Reading substitutions in a minibinder against an archaeal PPC domain-containing protein

The target is a PPC domain-containing protein from Archaea, possibly a single domain of it: MISDIEKNYIVVKLEKGDDVGESISQVLDDYGIFSGLIEYGIGMIRDLEVGYWNGKEYEKAKLQMPGEVVSFHGTISSNEPRLHIHTSVAISDHSVKGGHFFSGTADPLMEIHILRLEEVVLKRELNPNSGLKELTFD

The starting binder is a 65-residue helical minibinder: RMRLRYDLLLDVLNRYYANKDDPNASPYDRRIRERMQEGGGDPDSYLARVERAVAQLRQQMQQQQ

Predicted starting complex, target first:
């Protein structure tokens, strides 16, 4: 994995075998990022795990073969869960599958663009009405 | 950019030590405090990693001059 920064814009290249979630978390730690945005990601992900919220729990699905990233974006919060990412991938027949990102591995690569927020503090708090850890501002 | 990464991590570290005991710390400084206090002295804690990274980056920048 390699990365560089211009102002508050971080460009990240994930290499084959890099865990997507762990690699992003490492970049956040390397640049002292507590709040931010995942502006986009492109490339390919294998062993993608996504979820669909059914009102009670996430229904998870796993896509073992590498998929072409069509969308990859979200928020970075100062507390757990730090990442809230939605993704969609095209598979070999060009159908698109996606949802709430849980895990995946870059193969052969990903390119991710992160915006560091300097003043806005993003936080996650459980809302008992929804059962979800919802975004709030601190 | 080694300098920009150094400046960002040093700012986090300095704000931590300046505000860790302040009951009126800003929301941003409270999040810094919480993140830095995770792991409670573990050598792999974020605080320990930031301190090492700041020291290493400072040394590397001095050797390039």
């Amino acid at each position: 994995m390699i990365s560089d920064i211009e102002k508050n814009y971080i460009v990240v290249k994930l290499e084959k075998g890099d865990d997507v979630g762990e690699s992003i978390s490492q970049v956040l730690d390397d640049y002292g990022i507590f709040s931010g945005l995942i502006e986009y990601g492109i490339g390919m992900i294998r062993d993608l795990e996504v979820g669909y919220w059914n009102g009670k729990e996430y229904e998870k699905a796993k896509l073992q073969m590498p998929g072409e990233v069509v969308s990859f974006h979200g928020t970075i919060s100062s507390n757990e869960p730090r990442l809230h990412i939605h993704t969609s991938v095209a598979i070999s027949d060009h159908s698109v599958k996606g949802g709430h990102f849980f895990s995946g591995t870059a193969d052969p690569l990903m390119e991710i663009h992160i915006l560091r927020l300097e003043e806005v503090v993003l936080k996650r708090e459980l809302n008992p009405n929804s059962g979800l850890k919802e975004l709030t501002f601190d | 950019r080694m300098r920009l990464r150094y400046d960002l991590l040093l700012d986090v570290l300095n704000r931590y030590y300046a505000n860790k005991d302040d009951p009126n710390a800003s929301p941003y400084d409270r999040r810094i405090r919480e993140r830095m206090q995770e792991g409670g002295g573990d050598p792999d804690s974020y605080l320990a990693r930031v301190e090492r990274a700041v020291a290493q980056l400072r040394q590397q920048m001095q050797q390039q001059q």

The site combines hydrophobic target residues (Ile5, Phe34, Val121) with acidic ones (Asp4, Asp29, Asp30, Asp138) and basic ones (Arg82, Arg116, Lys123). All structures here are predictions, and every change in binding is a computational judgment of those structures, not a measurement. Each variant is made from the running best, initially the starting binder, and compared with it.

1. What follows from R5S and I32Q, when binder Arg5 salt-bridges and hydrogen-bonds to target Asp30 and touches Tyr31, and binder Ile32 rests against target Phe34? The pair is computed to be unfavorable. No reliable bound structure emerges, but both lost reach and lost hydrophobic contact are plausible costs.

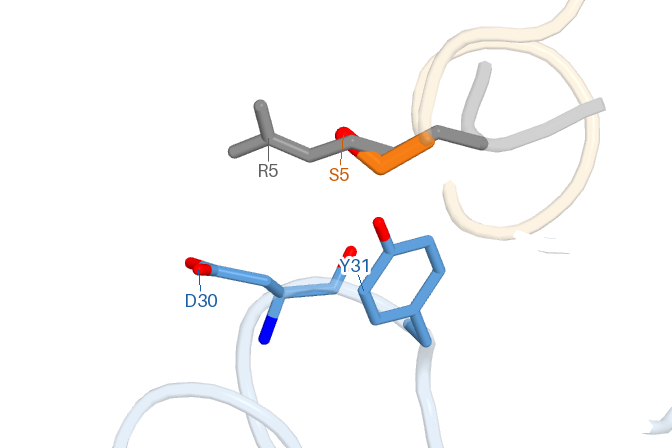
R5S beside target Asp30 and Tyr31, with the old side chain gray, the new one orange and target residues blue. In every panel, a dashed line is a polar contact in that particular model; only those that persist from model to model count as bonds in the text.

2. Can R5N with Y46R improve on those Arg5 contacts and on binder Tyr46, which lies against target Asp29 and hydrogen-bonds to its backbone? The predicted effect is negative. The binder's placement is uncertain, and the loss cannot be assigned to either substitution.

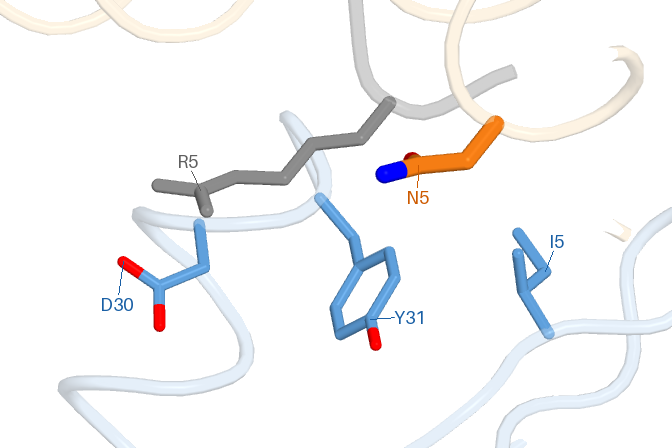
R5N near target Ile5, Asp30 and Tyr31.

3. What about Y46S and R49N in the binder's third helix, where Tyr46 meets target Asp29 and Arg49 salt-bridges to it? Together they are computed to be unfavorable. The shorter side chains may fail to reach Asp29, though there is no dependable structure to check.

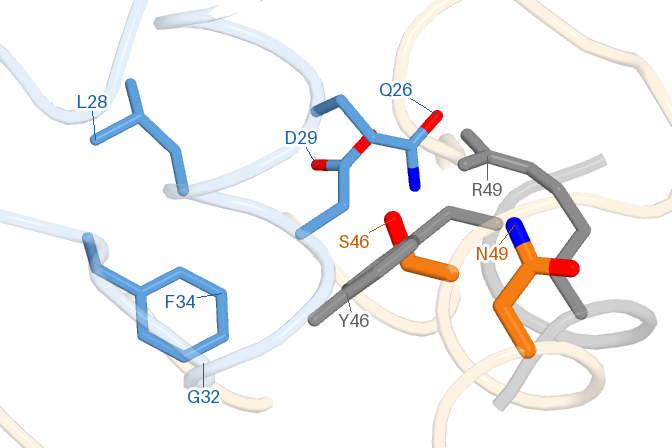
Y46S and R49N with target Gln26, Asp29 and Phe34.

4. Binder Arg35 salt-bridges to target Asp29, touches Phe34 and sits near the like-charged Arg82. How does R35Y fare alongside Y46K, which replaces another partner of Asp29? The prediction is negative, with no trustworthy docking. Any relief from charge repulsion is perhaps outweighed by disturbing the contacts around Asp29.

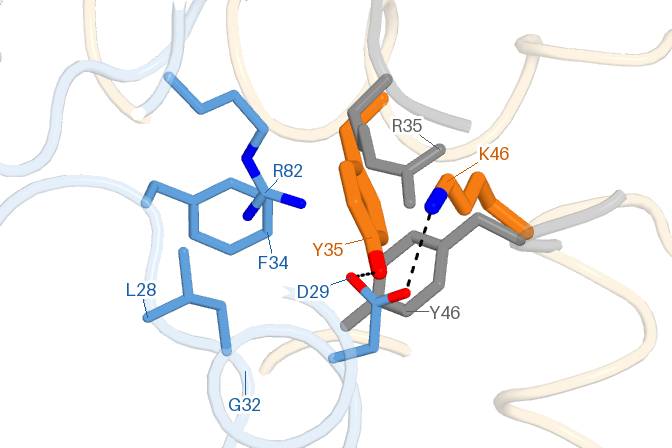
R35Y and Y46K among target Asp29, Phe34 and Arg82.

5. Binder Leu8 leans on target Arg116, while binder Arg58 has no lasting contact with the target. What do L8N and R58Q do? They are computed to be unfavorable, and the bound arrangement is unresolved. Its place at the interface makes position 8 the likelier cause, although the pair does not isolate it.

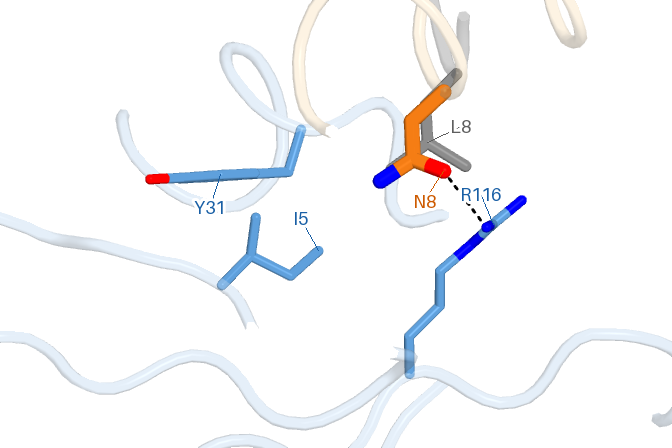
L8N next to target Ile5, Tyr31 and Arg116.

6. Does it help to combine A25I, at a binder loop position without steady target contact, and I32L, at the contact with target Phe34? The modelled effect is negative. With no reliable complex, a changed fit against Phe34 cannot be distinguished from an effect on the loop.

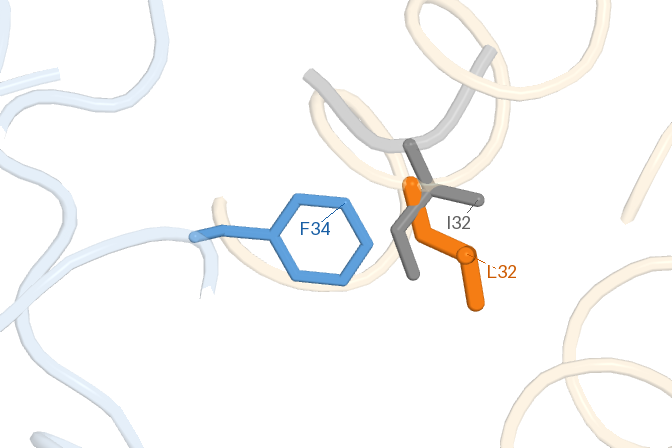
I32L beside target Phe34.

7. What if I32N alone replaces the isoleucine against target Phe34? This substitution is computed to be unfavorable. Its contacts cannot be placed with confidence, but a polar amide is probably a poor replacement for hydrocarbon against an aromatic ring.

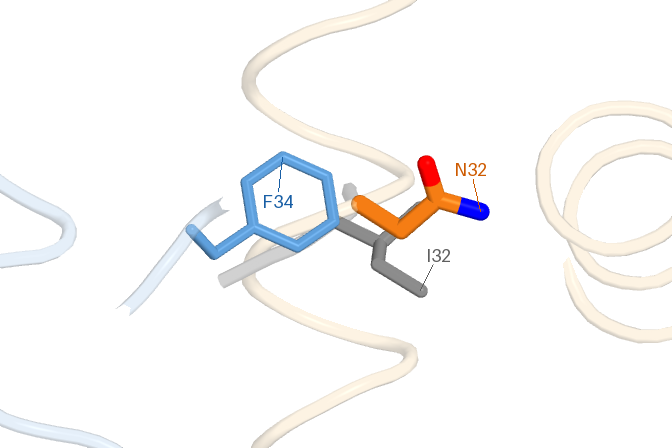
I32N beside target Phe34.

8. How does R49K, which keeps the positive charge, compare with the arginine that salt-bridges to target Asp29? Predicted binding is about the same, and the starting binder remains the running best. Lys49 makes no persistent target contact, suggesting that this salt bridge contributes little, as is common for charge pairs exposed to water.

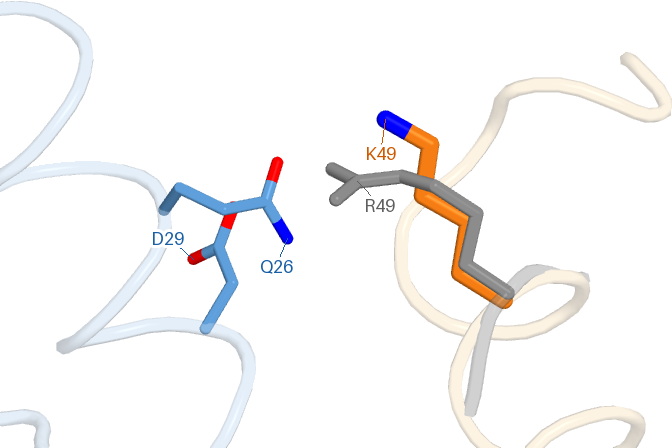
R49K with target Gln26 and Asp29.

9. Binder Arg1 makes a backbone hydrogen bond with target Asp4. What happens when R1S accompanies I32Y, which changes the residue against target Phe34? The computed effect is negative, and no bound geometry is dependable. Tyrosine may be too bulky for position 32, though this variant cannot separate the substitutions.

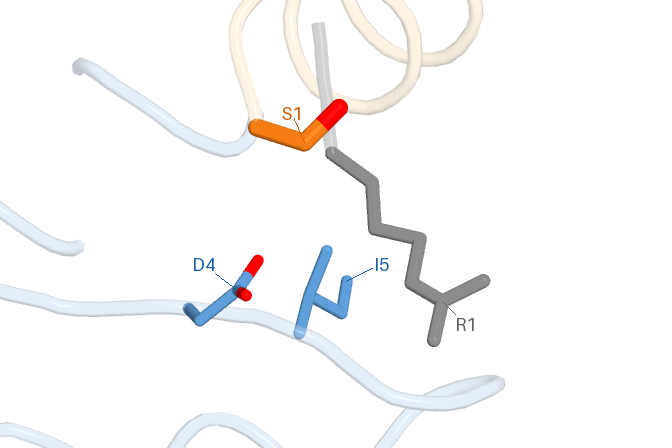
R1S near target Asp4 and Ile5.

10. Binder Leu9 touches target Asp30, while binder Arg31 lies against target Ser78 and the like-charged Lys123 and salt-bridges to Asp138. Where do L9H and R31V lead? The predicted effect is roughly neutral, so neither is kept. His9 adds a hydrogen bond to the Asp30 backbone, and Val31 contacts target Phe34, Ser78 and Val121. Binder Glu34 pairs with target Lys123, binder Tyr28 reaches target Glu118, and binder Tyr46 trades its Asp29 hydrogen bond for contact with Phe34. Gains and losses appear to cancel.

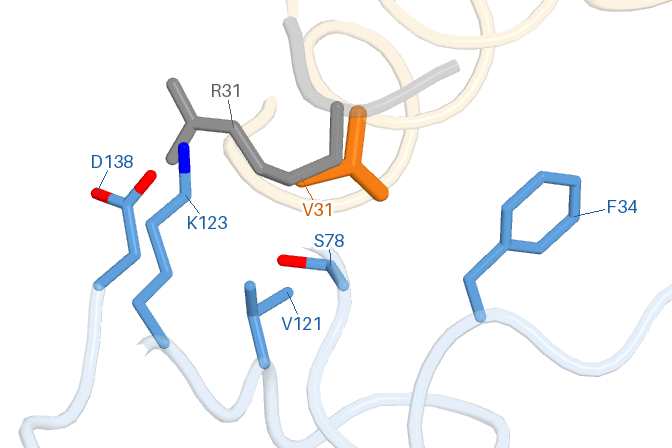
R31V among target Phe34, Ser78, Val121, Lys123 and Asp138.

11. Can the rings of R35H and R49F stand in for the binder arginines that salt-bridge to target Asp29? The exchange is computed to be unfavorable and leaves the binder's position in doubt. Since R49K gives up its bridge without an evident cost, position 35 is the stronger suspect.

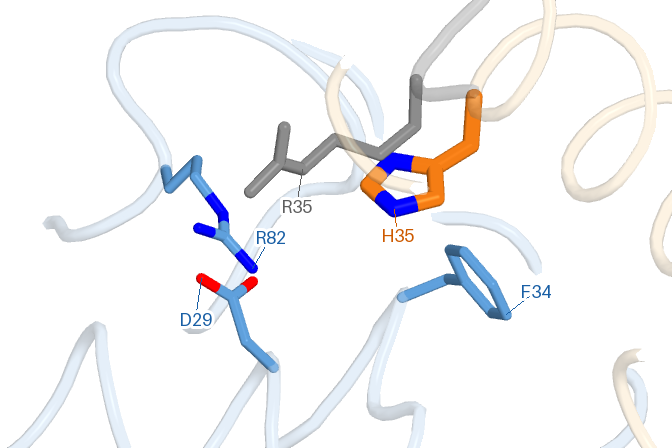
R35H with target Asp29, Phe34 and Arg82.

12. Tyr28, in the binder's second helix, rests on target Val121. What does Y28L do there? The predicted effect is large and positive, and this variant becomes the running best. Binder Leu28 touches target Phe34 as well as Val121, and binder Pro27 now also meets Val121. The compact, branched leucine probably fits this hydrophobic patch better than a long, flat ring, letting its neighbor settle in too.

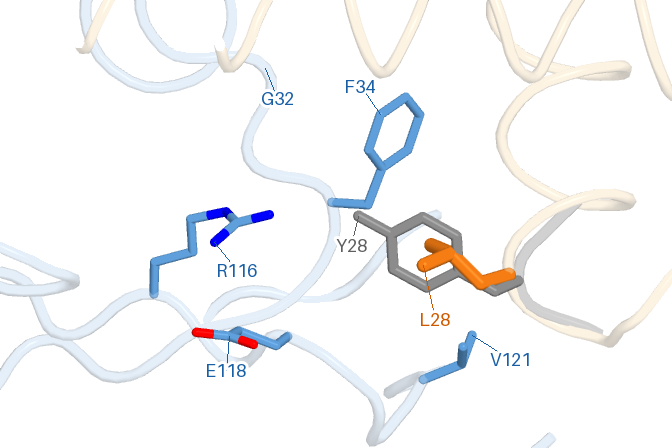
Y28L among target Phe34, Arg116, Glu118 and Val121.

13. In the running best, binder Arg1 lies against target Asp4 and salt-bridges to it. Does R1K matter? Computed binding is essentially unchanged, and arginine stays. Lys1 retains the bridge, which may explain the tie. Its backbone hydrogen bond with Asp4, and a new hydrogen bond from binder Arg31 to target Ser78, bring no evident benefit.

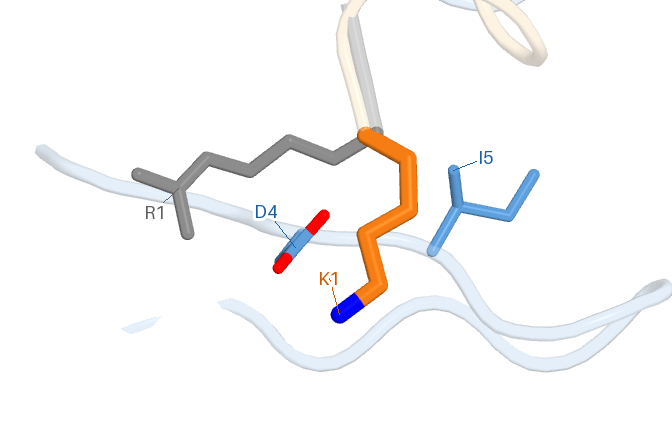
R1K near target Asp4 and Ile5.

14. And if R1S removes the charge that pairs with target Asp4? The substitution is computed to be favorable and joins Y28L in the running best. Ser1 makes a backbone hydrogen bond with Asp4 and has no salt bridge. These contacts do not readily explain the gain, although a short side chain may cost less to immobilize.

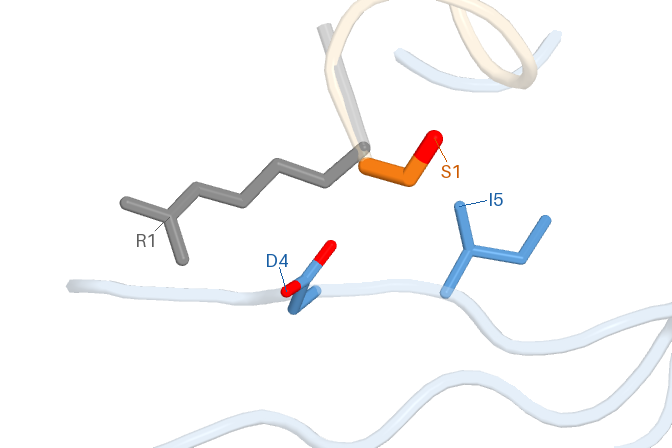
R1S near target Asp4 and Ile5.

15. Binder Pro27 touches target Val121 and Asp138, and binder Leu28 touches target Phe34 and Val121. How does this patch take P27H with L28W? The predicted effect is strongly negative, and both are dropped. His27 keeps only Asp138, while Trp28 adds target Ser35 to leucine's contacts. Binder Ser1 gains a backbone hydrogen bond with target Ile5, but binder Arg30 loses its bridge to Asp138. The larger rings may together displace the second helix.

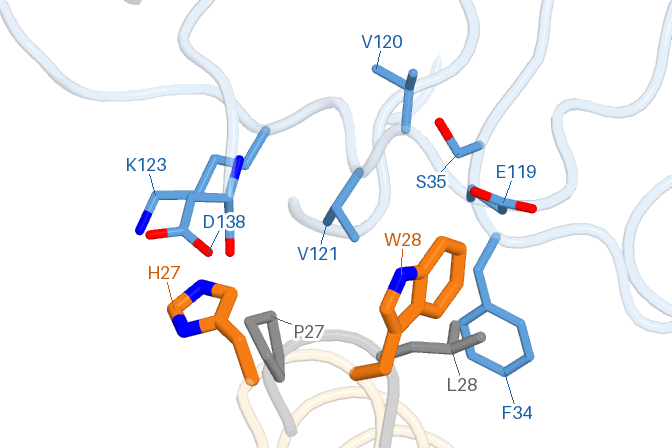
P27H and L28W with target Phe34, Ser35, Val121 and Asp138.

16. Binder Arg5 still engages target Asp30 and Tyr31, while binder Arg31 now hydrogen-bonds to target Ser78 and touches Asn79. What comes of R5Q with R31A? The pair is computed to be favorable, and both enter the running best. Gln5 loses the salt bridge but preserves the hydrogen bond to the Asp30 backbone and the Tyr31 contact. Ala31 only grazes target Phe34, Ser78 and Val121, and binder Glu34 gains a bridge to target Lys123. That bridge also appears in the variant containing R31V, so removing Arg31 may free Lys123, but neither substitution can be credited alone.

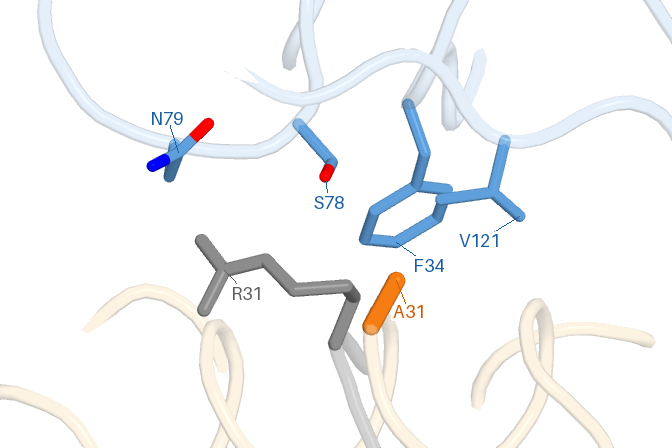
R31A among target Phe34, Ser78, Asn79 and Val121.

17. Is I32L on its own a fair exchange for the isoleucine against target Phe34? The modelled effect is negative, so isoleucine stays. Leu32 still touches Phe34, but binder Leu28 no longer does. Moving the side chain's branch point seems to disturb how these neighbors share the ring.

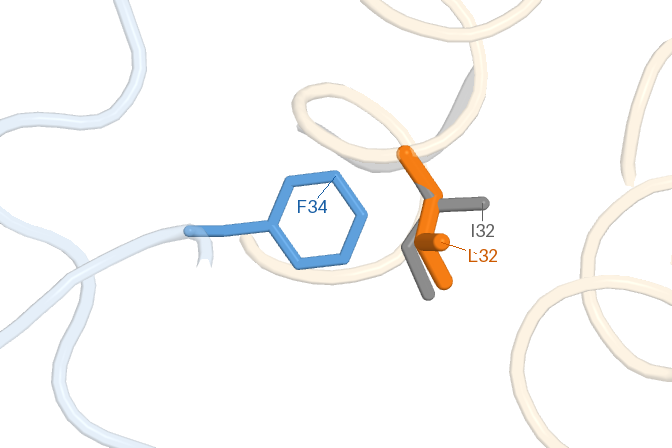
I32L beside target Phe34.

18. What does the longer side chain of L8M offer where binder Leu8 meets target Arg116? It is computed to be unfavorable and is not kept. Met8 reaches target Ile5 and Tyr31 as well as Arg116, while binder Leu4 loses contact with target Lys7. That loss, or methionine's flexibility, may outweigh the wider reach.

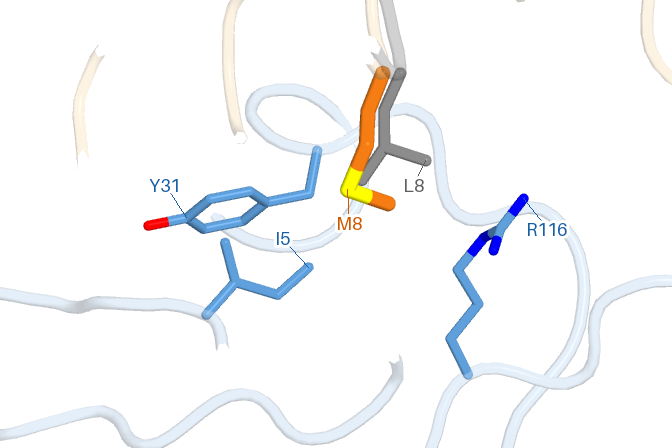
L8M next to target Ile5, Tyr31 and Arg116.

The overall best design carries R1S, R5Q, Y28L and R31A. It has a confidently modelled interface and is predicted to bind far better than the start: SMRLQYDLLLDVLNRYYANKDDPNASPLDRAIRERMQEGGGDPDSYLARVERAVAQLRQQMQQQQ

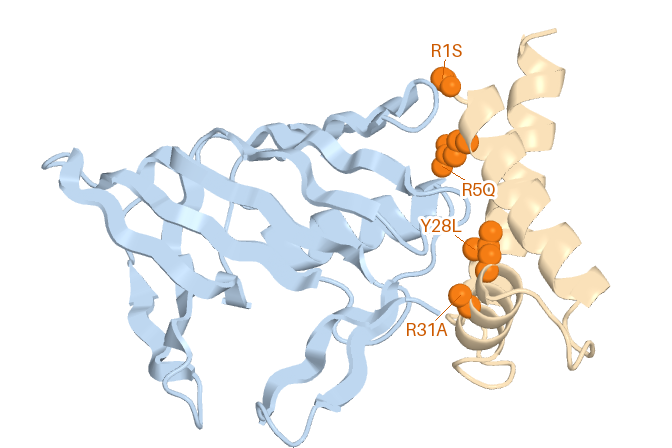
The whole final complex, with the target pale blue, the binder pale orange and the side chains that differ from the start as orange spheres.

The predictions favor a binder that covers target Phe34 and Val121 with closely fitting aliphatic side chains, above all Leu28 and Ile32, accompanied by Val12 and Pro27. They disfavor asparagine and even leucine at position 32, as well as bulky rings at 27 and 28 together. Against target Arg116, they prefer leucine to methionine at binder position 8.

Around this center, the favored design keeps binder Arg35 and Tyr46 on target Asp29, though the evidence for them comes only from paired substitutions. It also pairs binder Arg30 with target Asp138 and binder Glu34 with target Lys123. The predictions do not reward an arginine for every target aspartate: the bridge from binder position 49 appears dispensable, serine is preferred at position 1, and a hydrogen-bonding glutamine at 5 is favored in combination with a small alanine at 31.